# Minibinder variants against a Bacteroidota general stress protein

The target was the general stress protein FMN-binding split barrel domain-containing protein from Bacteroidota.

Target sequence: MGQAQSPHKDLNGQEAIETIKKLTEKAGVCFFVTNIGKNAHSIPMSLQEVDEEGTLWFISSSESTHNENLAKDNTAQLYFLNNSSYEYVFIQGKAEVSKDRALIEKYYSHFADAWFDGKDDPRITVIGVKPDDGYYYETKDNKVFAMAKMVFAAVTGAKTEDGGVEGGLNV

Starting minibinder: SEYEREMRRRLIGMLENADPNKTPIEVAAEIIREIRRRGYSYFIALRIFIEYRDHPDPWRRLIVQIIIVVLMMLINQ

Computed backbone of the complex, before any changes:
Amino acid sequence: MGQAQSPHKDLNGQEAIETIKKLTEKAGVCFFVTNIGKNAHSIPMSLQEVDEEGTLWFISSSESTHNENLAKDNTAQLYFLNNSSYEYVFIQGKAEVSKDRALIEKYYSHFADAWFDGKDDPRITVIGVKPDDGYYYETKDNKVFAMAKMVFAAVTGAKTEDGGVEGGLNV
Amino acid sequence: SEYEREMRRRLIGMLENADPNKTPIEVAAEIIREIRRRGYSYFIALRIFIEYRDHPDPWRRLIVQIIIVVLMMLINQ
């Protein structure tokens, strides 16, 4: 069974920041969740950096739903899900949305050109998420993951049409 | 919120009242099916089960760990 270690038990410690930085930057993309509740809004977002204070930085748009949601409730949940390495990070924190020129210059990259008219686009925002709770899962024991795959298959209907393990019997 | 409190009561109740003769896989599947049947937010359910990741009973601790990973898979779908 893999040992999950919550970042929240040592969020202000350098070890927690280094662990968050390692796992989240390796994943690179998260599900960024706002309007936490029954109708939460989730959108994929690329992590730009985890800084030395543990703040997670993102580029976004003032016209986005998640920017609007953060104006009403600045709580954000971030889910970094790296299925190839079996590394999962959940972070909850307070998001600050900014149009600060220095932050935009620092984090704007050519990948943002897909969404913006260059770094001077007035829609650009930078979001800094300061963690206040979290959890990470980094397992070298695949037992829990194997059991989770079996549950996932059972509940999503992967087996409903033929009622069995196809690979094990017909390979 | 009242939504989260009700969800917690139901889902953790299922965990605590689970039939000890069932396997962890069977119990986890039942709980995940209930989450899906009720249309519960996977993000809130995940947060609830993360709070129980260090459950004192090893059998229930394993069930919680399975559920956490399944919810992450469902979110990633």
């Amino acid at each position: 069974m893999g040992q999950a270690q919550s970042p929240h038990k040592d969020l202000n410690g350098q070890e927690a920041i280094e662990t968050i930085k390692k796992l989240t930057e390796k994943a690179g993309v998260c599900f960024f969740v706002t309007n936490i509740g029954k109708n939460a809004h989730s959108i994929p977002m690329s992590l730009q950096e985890v800084d030395e204070e543990g703040t997670l930085w993102f580029i976004s748009s003032s016209e986005s739903t998640h920017n609007e949601n953060l104006a009403k409730d600045n709580t954000a949940q971030l889910y970094f899900l790296n299925n190839s390495s079996y590394e999962y990070v959940f972070i909850q924190g307070k998001a600050e949305v900014s149009k600060d020129r220095a932050l935009i210059e620092k984090y704007y990259s050519h990948f943002a050109d897909a969404w913006f008219d260059g770094k001077d686009d007035p829609r650009i925002t930078v979001i800094g998420v300061k963690p206040d709770d979290g959890y990470y899962y980094e397992t070298k024991d695949n037992k829990v993951f194997a059991m989770a795959k079996m549950v996932f298959a059972a509940v999503t209907g992967a087996k409903t049409e033929d009622g069995g393990v196809e690979g094990g019997l017909n390979v | 919120s009242e939504y989260e409190r009700e969800m917690r009561r139901r889902l953790i109740g299922m965990l605590e009242n689970a039939d000890p003769n069932k396997t962890p896989i069977e119990v986890a599947a039942e709980i995940i099916r209930e989450i899906r049947r009720r249309g519960y937010s996977y993000f809130i359910a995940l947060r609830i089960f993360i709070e129980y990741r260090d459950h004192p009973d090893p059998w229930r601790r394993l069930i919680v760990q399975i559920i956490i990973v399944v919810l992450m898979m469902l979110i990633n779908q």

All structures and binding outcomes here were computed, and none was tested experimentally.

## I75V

The binder with I75V was predicted to bind as avidly as the starting design, which remained the incumbent. On the binder's fourth helix, I75 had touched target F31 and L81, while the shorter valine reached only F31. Binder F43 also lost its backbone hydrogen bond to target Y79. Neither contact appeared essential.

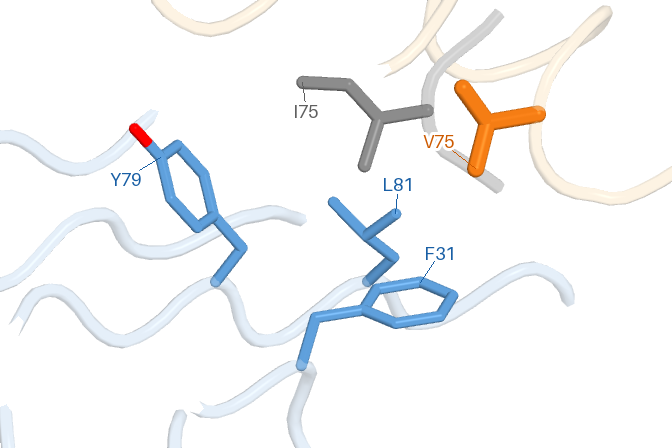
I75V beside target F31, Y79 and L81, with the old side chain gray, the new one orange and target residues blue. Here and below, any dashes link polar atoms that lie close in one sampled model; some don't hold up in repeat predictions, and the text doesn't count them.

## Y3F/R33K/V69L

Modeling suggested that the binder retained its affinity upon Y3F/R33K/V69L, and the incumbent stayed. On helix 4, L69 added target Y88, Y137 and V144 to valine's partners, F145 and A148. However, F3 let go of target G37 and K38, and binder Q65 left target V144. K33 lay against target V155 as arginine had. Gains and losses may have canceled.

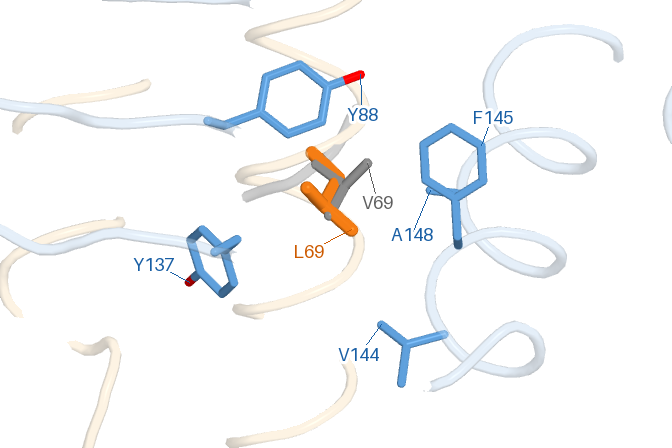
V69L among target Y88, Y137, V144, F145 and A148.

## V70M

Predicted binding was impaired under V70M, and the mutation was dropped. V70, on helix 4, had nestled against target A148, V151 and F152. The variant could not be placed on the target with confidence, so its contacts were unknown. Methionine was plausibly too long for this close fit between helices.

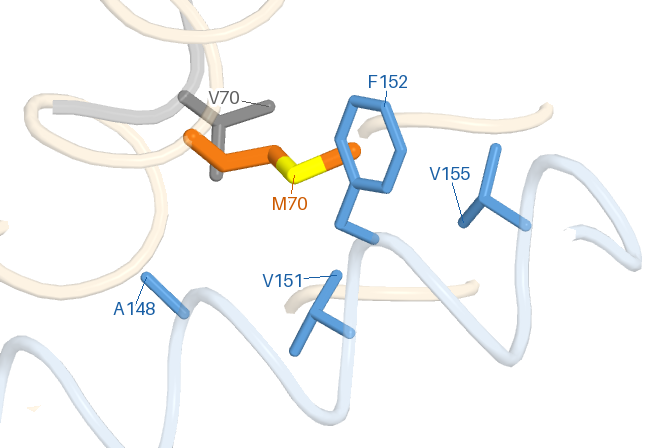
V70M with target A148, V151, F152 and V155.

## A28V/I44G/V69L

The A28V/I44G/V69L variant was expected to bind about as tightly as the incumbent and was not adopted. V28 kept alanine's contact with target V151, while glycine gave up I44's contact with target G37. L69 again spread onto target Y88, Y137 and V144, but binder Q65 and I66 lost target V144 and V151, respectively. Leucine seemed to gain partly at its neighbors' expense.

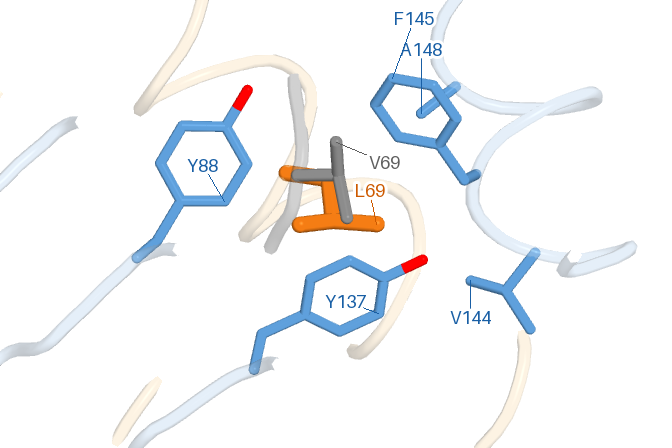
V69L with target Y88, Y137, V144, F145 and A148.

## I25E/E51Q/M73E

In the model, the binder gained affinity upon I25E/E51Q/M73E, and this variant became the incumbent. On helix 4, M73 had lain across target F145, A148, K149 and F152. Glutamate kept only F152 and formed a hydrogen bond to target N83. E25, on helix 2, held target M147 and V151 but lost isoleucine's contact with M150. On helix 3, Q51 grazed target Y135, where glutamate had made no stable contact. Polar groups may have suited these sites, but no mutation could be credited individually.

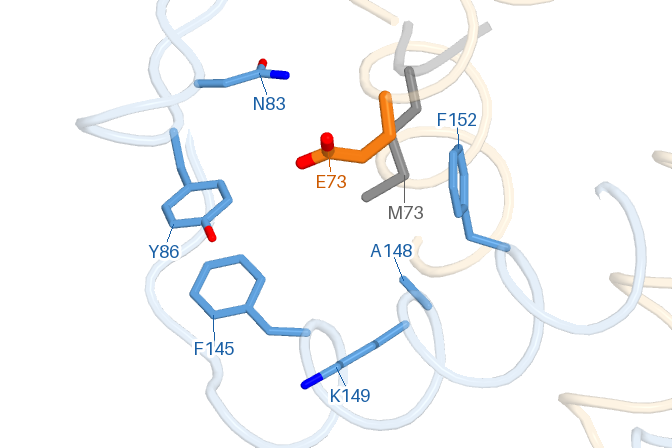
M73E with target N83, Y86, F145, A148, K149 and F152.

## I32V/N76Q

Computed binding was preserved under I32V/N76Q, leaving the incumbent in place. V32 met target V155 as isoleucine had. Near the binder's C-terminus, the longer Q76 kept asparagine's hydrogen bond to target N83 and reached target F31 and L81. Binder E73 lost its own bond to N83, possibly offsetting the added packing.

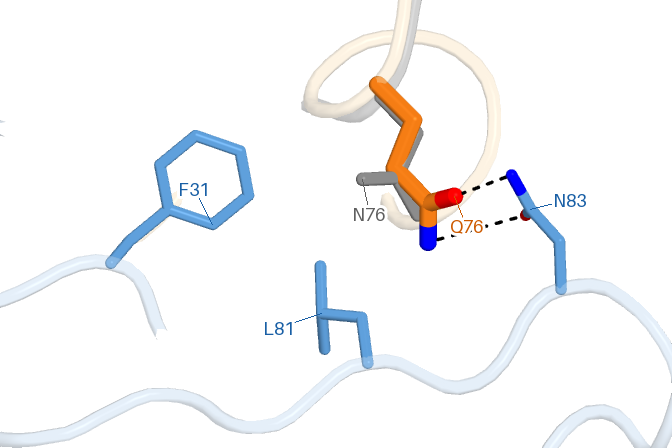
N76Q beside target F31, L81 and N83.

## I32V

With I32V alone, the binder was predicted to match the incumbent, and the mutation was not kept. Either branched side chain on helix 2 covered target V155, so isoleucine's extra carbon seemed dispensable. The bond from binder E73 to target N83 disappeared here too, showing that its loss did not require N76Q.

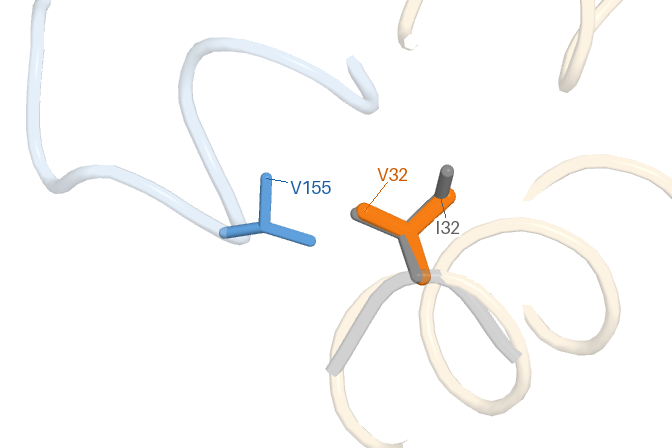
I32V next to target V155.

## A29V

Modeling indicated that affinity held steady upon A29V, so the incumbent stood. Alanine, on helix 2, had only brushed target V151 and V155. Valine settled against V151, but binder R33 lost V155, in what looked like an even trade.

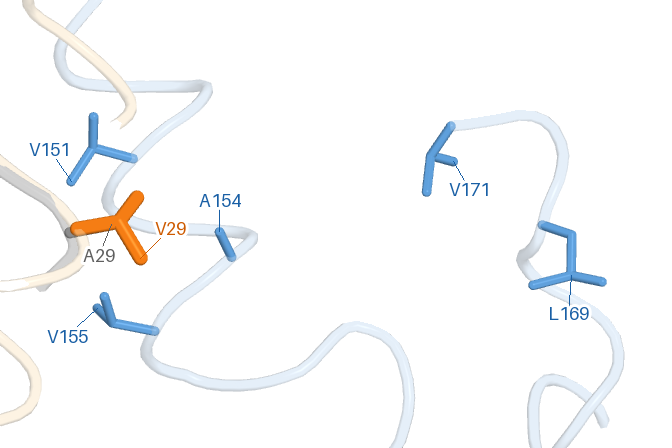
A29V with target V151, A154, V155, L169 and V171.

## Y3R/R53F

Predicted binding weakened under Y3R/R53F, and the variant was set aside. R3 scarcely reached target K38, which tyrosine had packed against, and it brought like charges together. In the loop after helix 3, R53 had contacted target H8 and Y137, whereas phenylalanine met only P7. Either mutation could have been responsible.

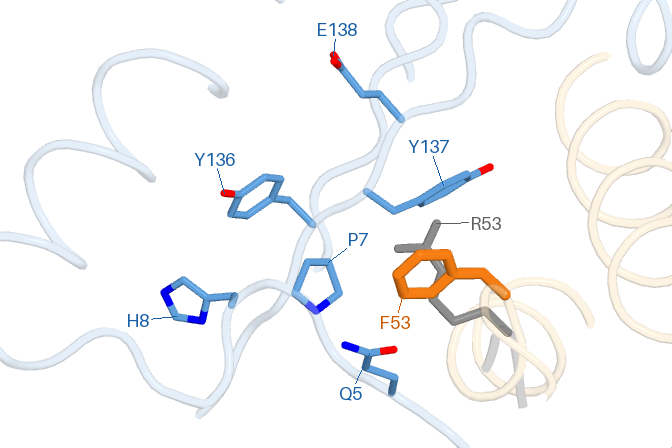
R53F with target Q5, P7, H8, Y136, Y137 and E138.

## E26I/L46W/R47F

The binder with E26I/L46W/R47F was expected to bind less avidly than the incumbent and was rejected. I26 made a new contact with target V171. On helix 3, W46 pressed onto target Y79, L81 and Y88, where leucine had skimmed Y79 and L81. F47 exchanged arginine's partner, target F90, for F31, V33, S42 and Y79. Binder F43 lost target S42 and Y79 while gaining L81, and binder Y3 lost target K38. The new rings may have pushed helix 3 into a poorer position on the target's sheet.

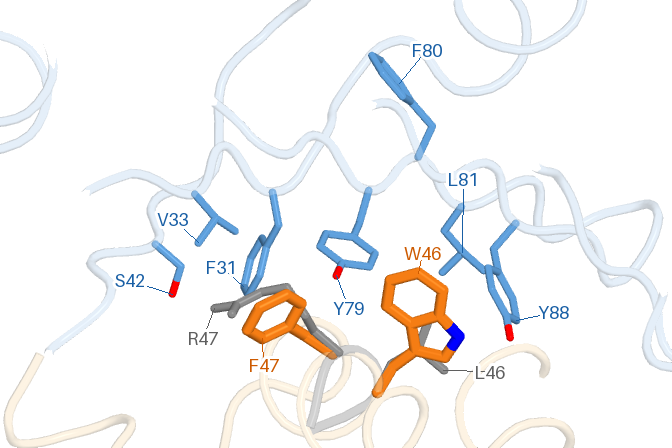
R47F and L46W with target F31, V33, S42, Y79, F80, L81 and Y88, the old binder laid onto the new pose.

## E26Q/Y40W/N76Q

Modeled affinity stayed about the same upon E26Q/Y40W/N76Q, and nothing was carried forward. Q26 came only lightly onto target N170 and V171, and neither aromatic residue at binder loop position 40 engaged the target. Q76 again reached target F31 and L81 while bonding to N83. Binder Q77 gained target F152, and binder E73 lost its bond to N83.

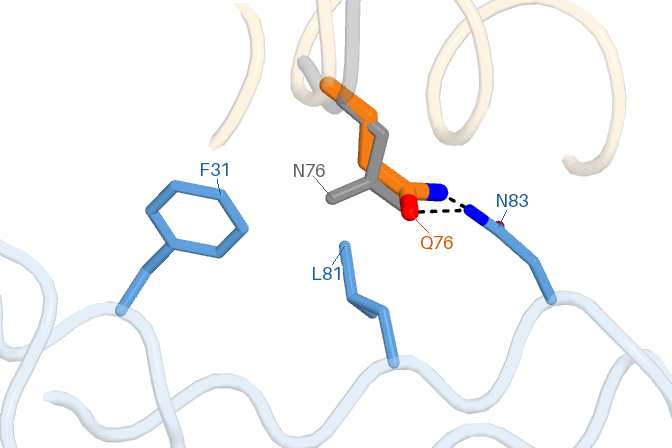
N76Q with target F31, L81 and N83.

## F43L/D54N

Binding was predicted to be preserved under F43L/D54N, and the incumbent remained. Leucine, on helix 3, kept target F31 and Y79 but gave up phenylalanine's contacts with V33 and S42 and the backbone hydrogen bond to Y79. Binder position 54 stayed clear of the target, and E73 again lost its bond to target N83. A smaller hydrophobic side chain apparently sufficed at 43.

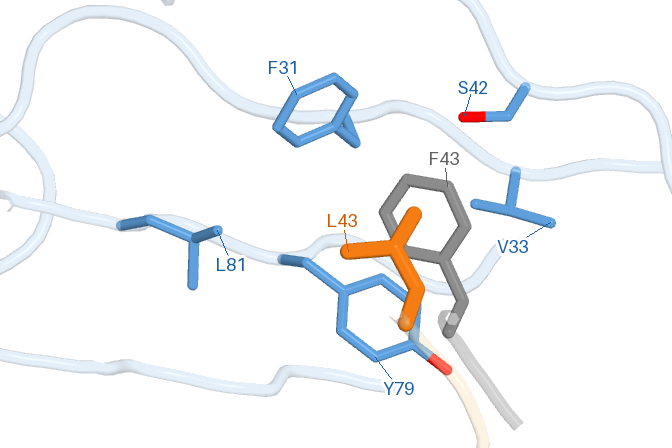
F43L with target F31, V33, S42, Y79 and L81.

## R53F/L62W

The R53F/L62W variant was predicted to bind less tightly than the incumbent and was discarded. F53 kept target Y137 but traded H8 for Q5, S6 and P7. On helix 4, W62 extended beyond leucine's partner, target M147, to D141, K143 and V144. The bond from binder E73 to target N83 was absent. Both rings faced partly polar surroundings, perhaps a poor match. R53F had now appeared in two weaker variants, though never alone.

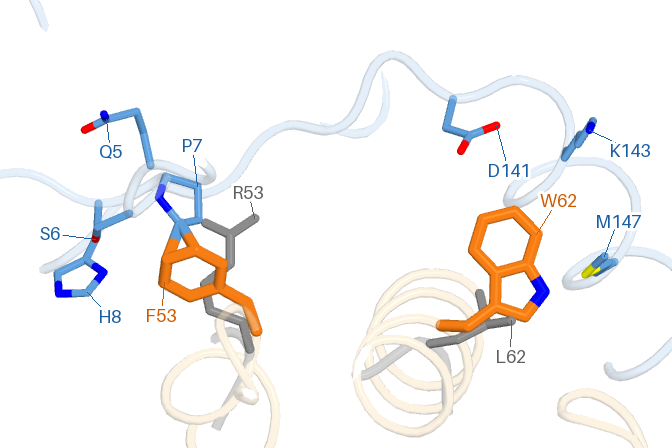
R53F and L62W with target Q5, S6, P7, H8, D141, K143 and M147.

## M72A

Modeling suggested that the binder gained a great deal of affinity upon M72A, which became the incumbent. On helix 4, methionine had rested on target L81 and Y88, and alanine kept only Y88. Around it, binder L46 settled onto target L81, binder I68 reached target Y88, and binder N76 formed a hydrogen bond to L81's backbone. Methionine had probably acted as a wedge, holding helices 3 and 4 off the sheet.

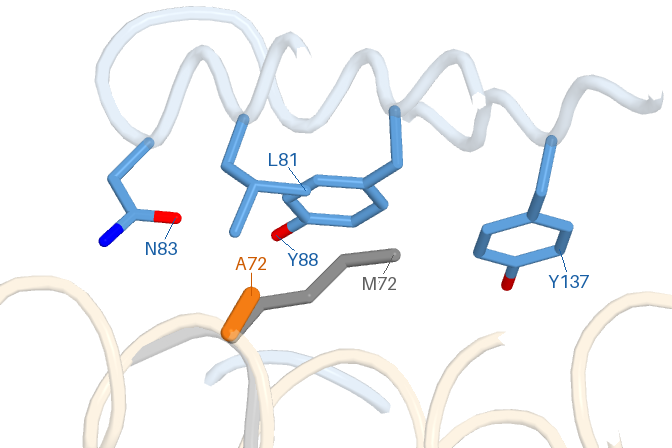
M72A with target L81, N83, Y88 and Y137.

## R8W/L46N/Q51M

Computed binding was impaired under R8W/L46N/Q51M, and the variant was not kept. W8 lost arginine's faint contact with target Q3. The polar N46 only grazed target Y79 and L81, giving up leucine's packing on L81. M51 still touched target Y135 but could not replace glutamine's hydrogen bond to it. Binder V69 gained target Y88, while binder N76 lost its bond to target N83. The mutations at 46 and 51 were plausible causes, though neither was isolated.

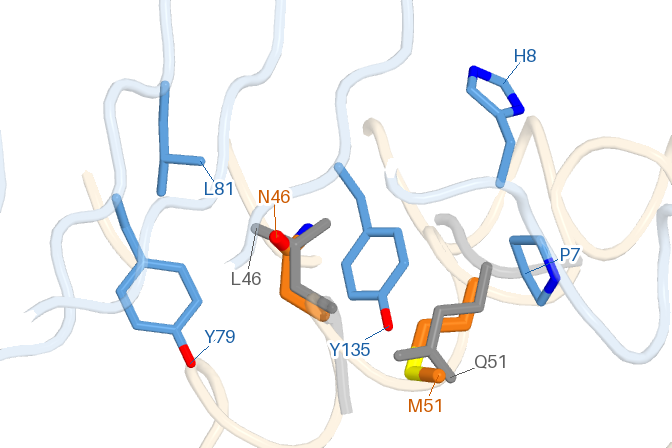
Q51M and L46N with target P7, H8, Y79, L81 and Y135.

## A29V/I50L

The binder with A29V/I50L was predicted to bind more avidly than the incumbent and replaced it. V29 packed against target V151 and V171, where alanine had made only glancing contacts with V151 and V155. On helix 3, L50 kept target Y135 but released Y137. Binder V69 and A72 gained target Y88 and L81, respectively, while binder N76 lost its bond to target N83. A29V alone had been neutral before M72A, so the gain could have come from I50L, the pairing or the new background.

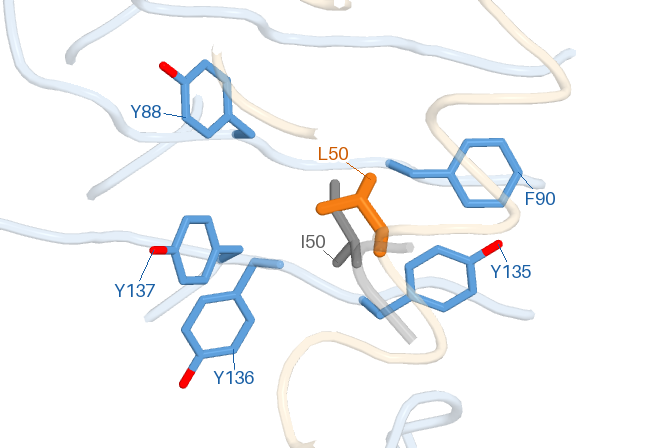
I50L with target Y88, F90, Y135, Y136 and Y137.

## The resulting design

The best design carried I25E/A29V/I50L/E51Q/M72A/M73E. Its interface was modeled with confidence, and its predicted binding was far stronger than the starting design's.

Final sequence: SEYEREMRRRLIGMLENADPNKTPEEVAVEIIREIRRRGYSYFIALRIFLQYRDHPDPWRRLIVQIIIVVLAELINQ

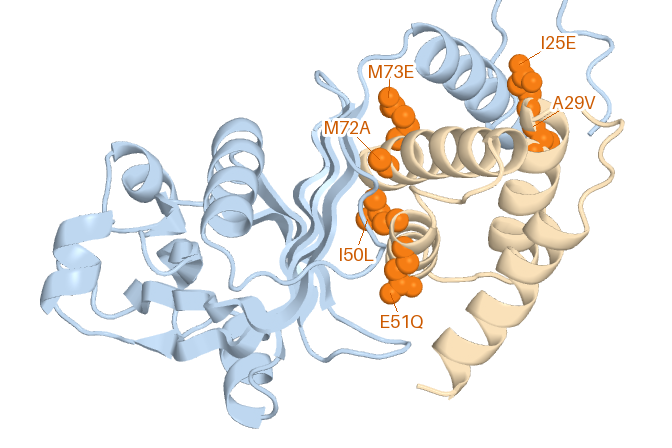
The final complex, with the target pale blue, the binder pale orange and side chains that differ from the start as orange spheres.

## What the predictions favored

The predictions favored a close fit on two target surfaces. Against the target's M147–V155 helix, binder A28, V29, I32, L62, I66, V70 and L74 supplied small to medium aliphatic side chains, with glutamate accepted at 25 and 73. Against the sheet, the clearest preference was for alanine over methionine at binder position 72, facing target L81 and Y88. Hydrophobic residues at binder positions 43, 46, 50, 68, 69 and 75 covered the surrounding patch, including target F31, Y79 and Y135.

Polar binder residues completed the interface with hydrogen bonds: R47 to target Y79, Q51 to Y135, and R33, R53 and N76 to the backbones of A154, Y136 and L81, respectively.

The predictions argued most directly against methionine at binder positions 70 and 72. Variants with new aromatic rings at 46, 47, 53 or 62, or with N46 and M51, also fared worse, although those mutations were tried only in combination. Added contact alone was a poor guide, since the largest predicted gain came from shortening a side chain.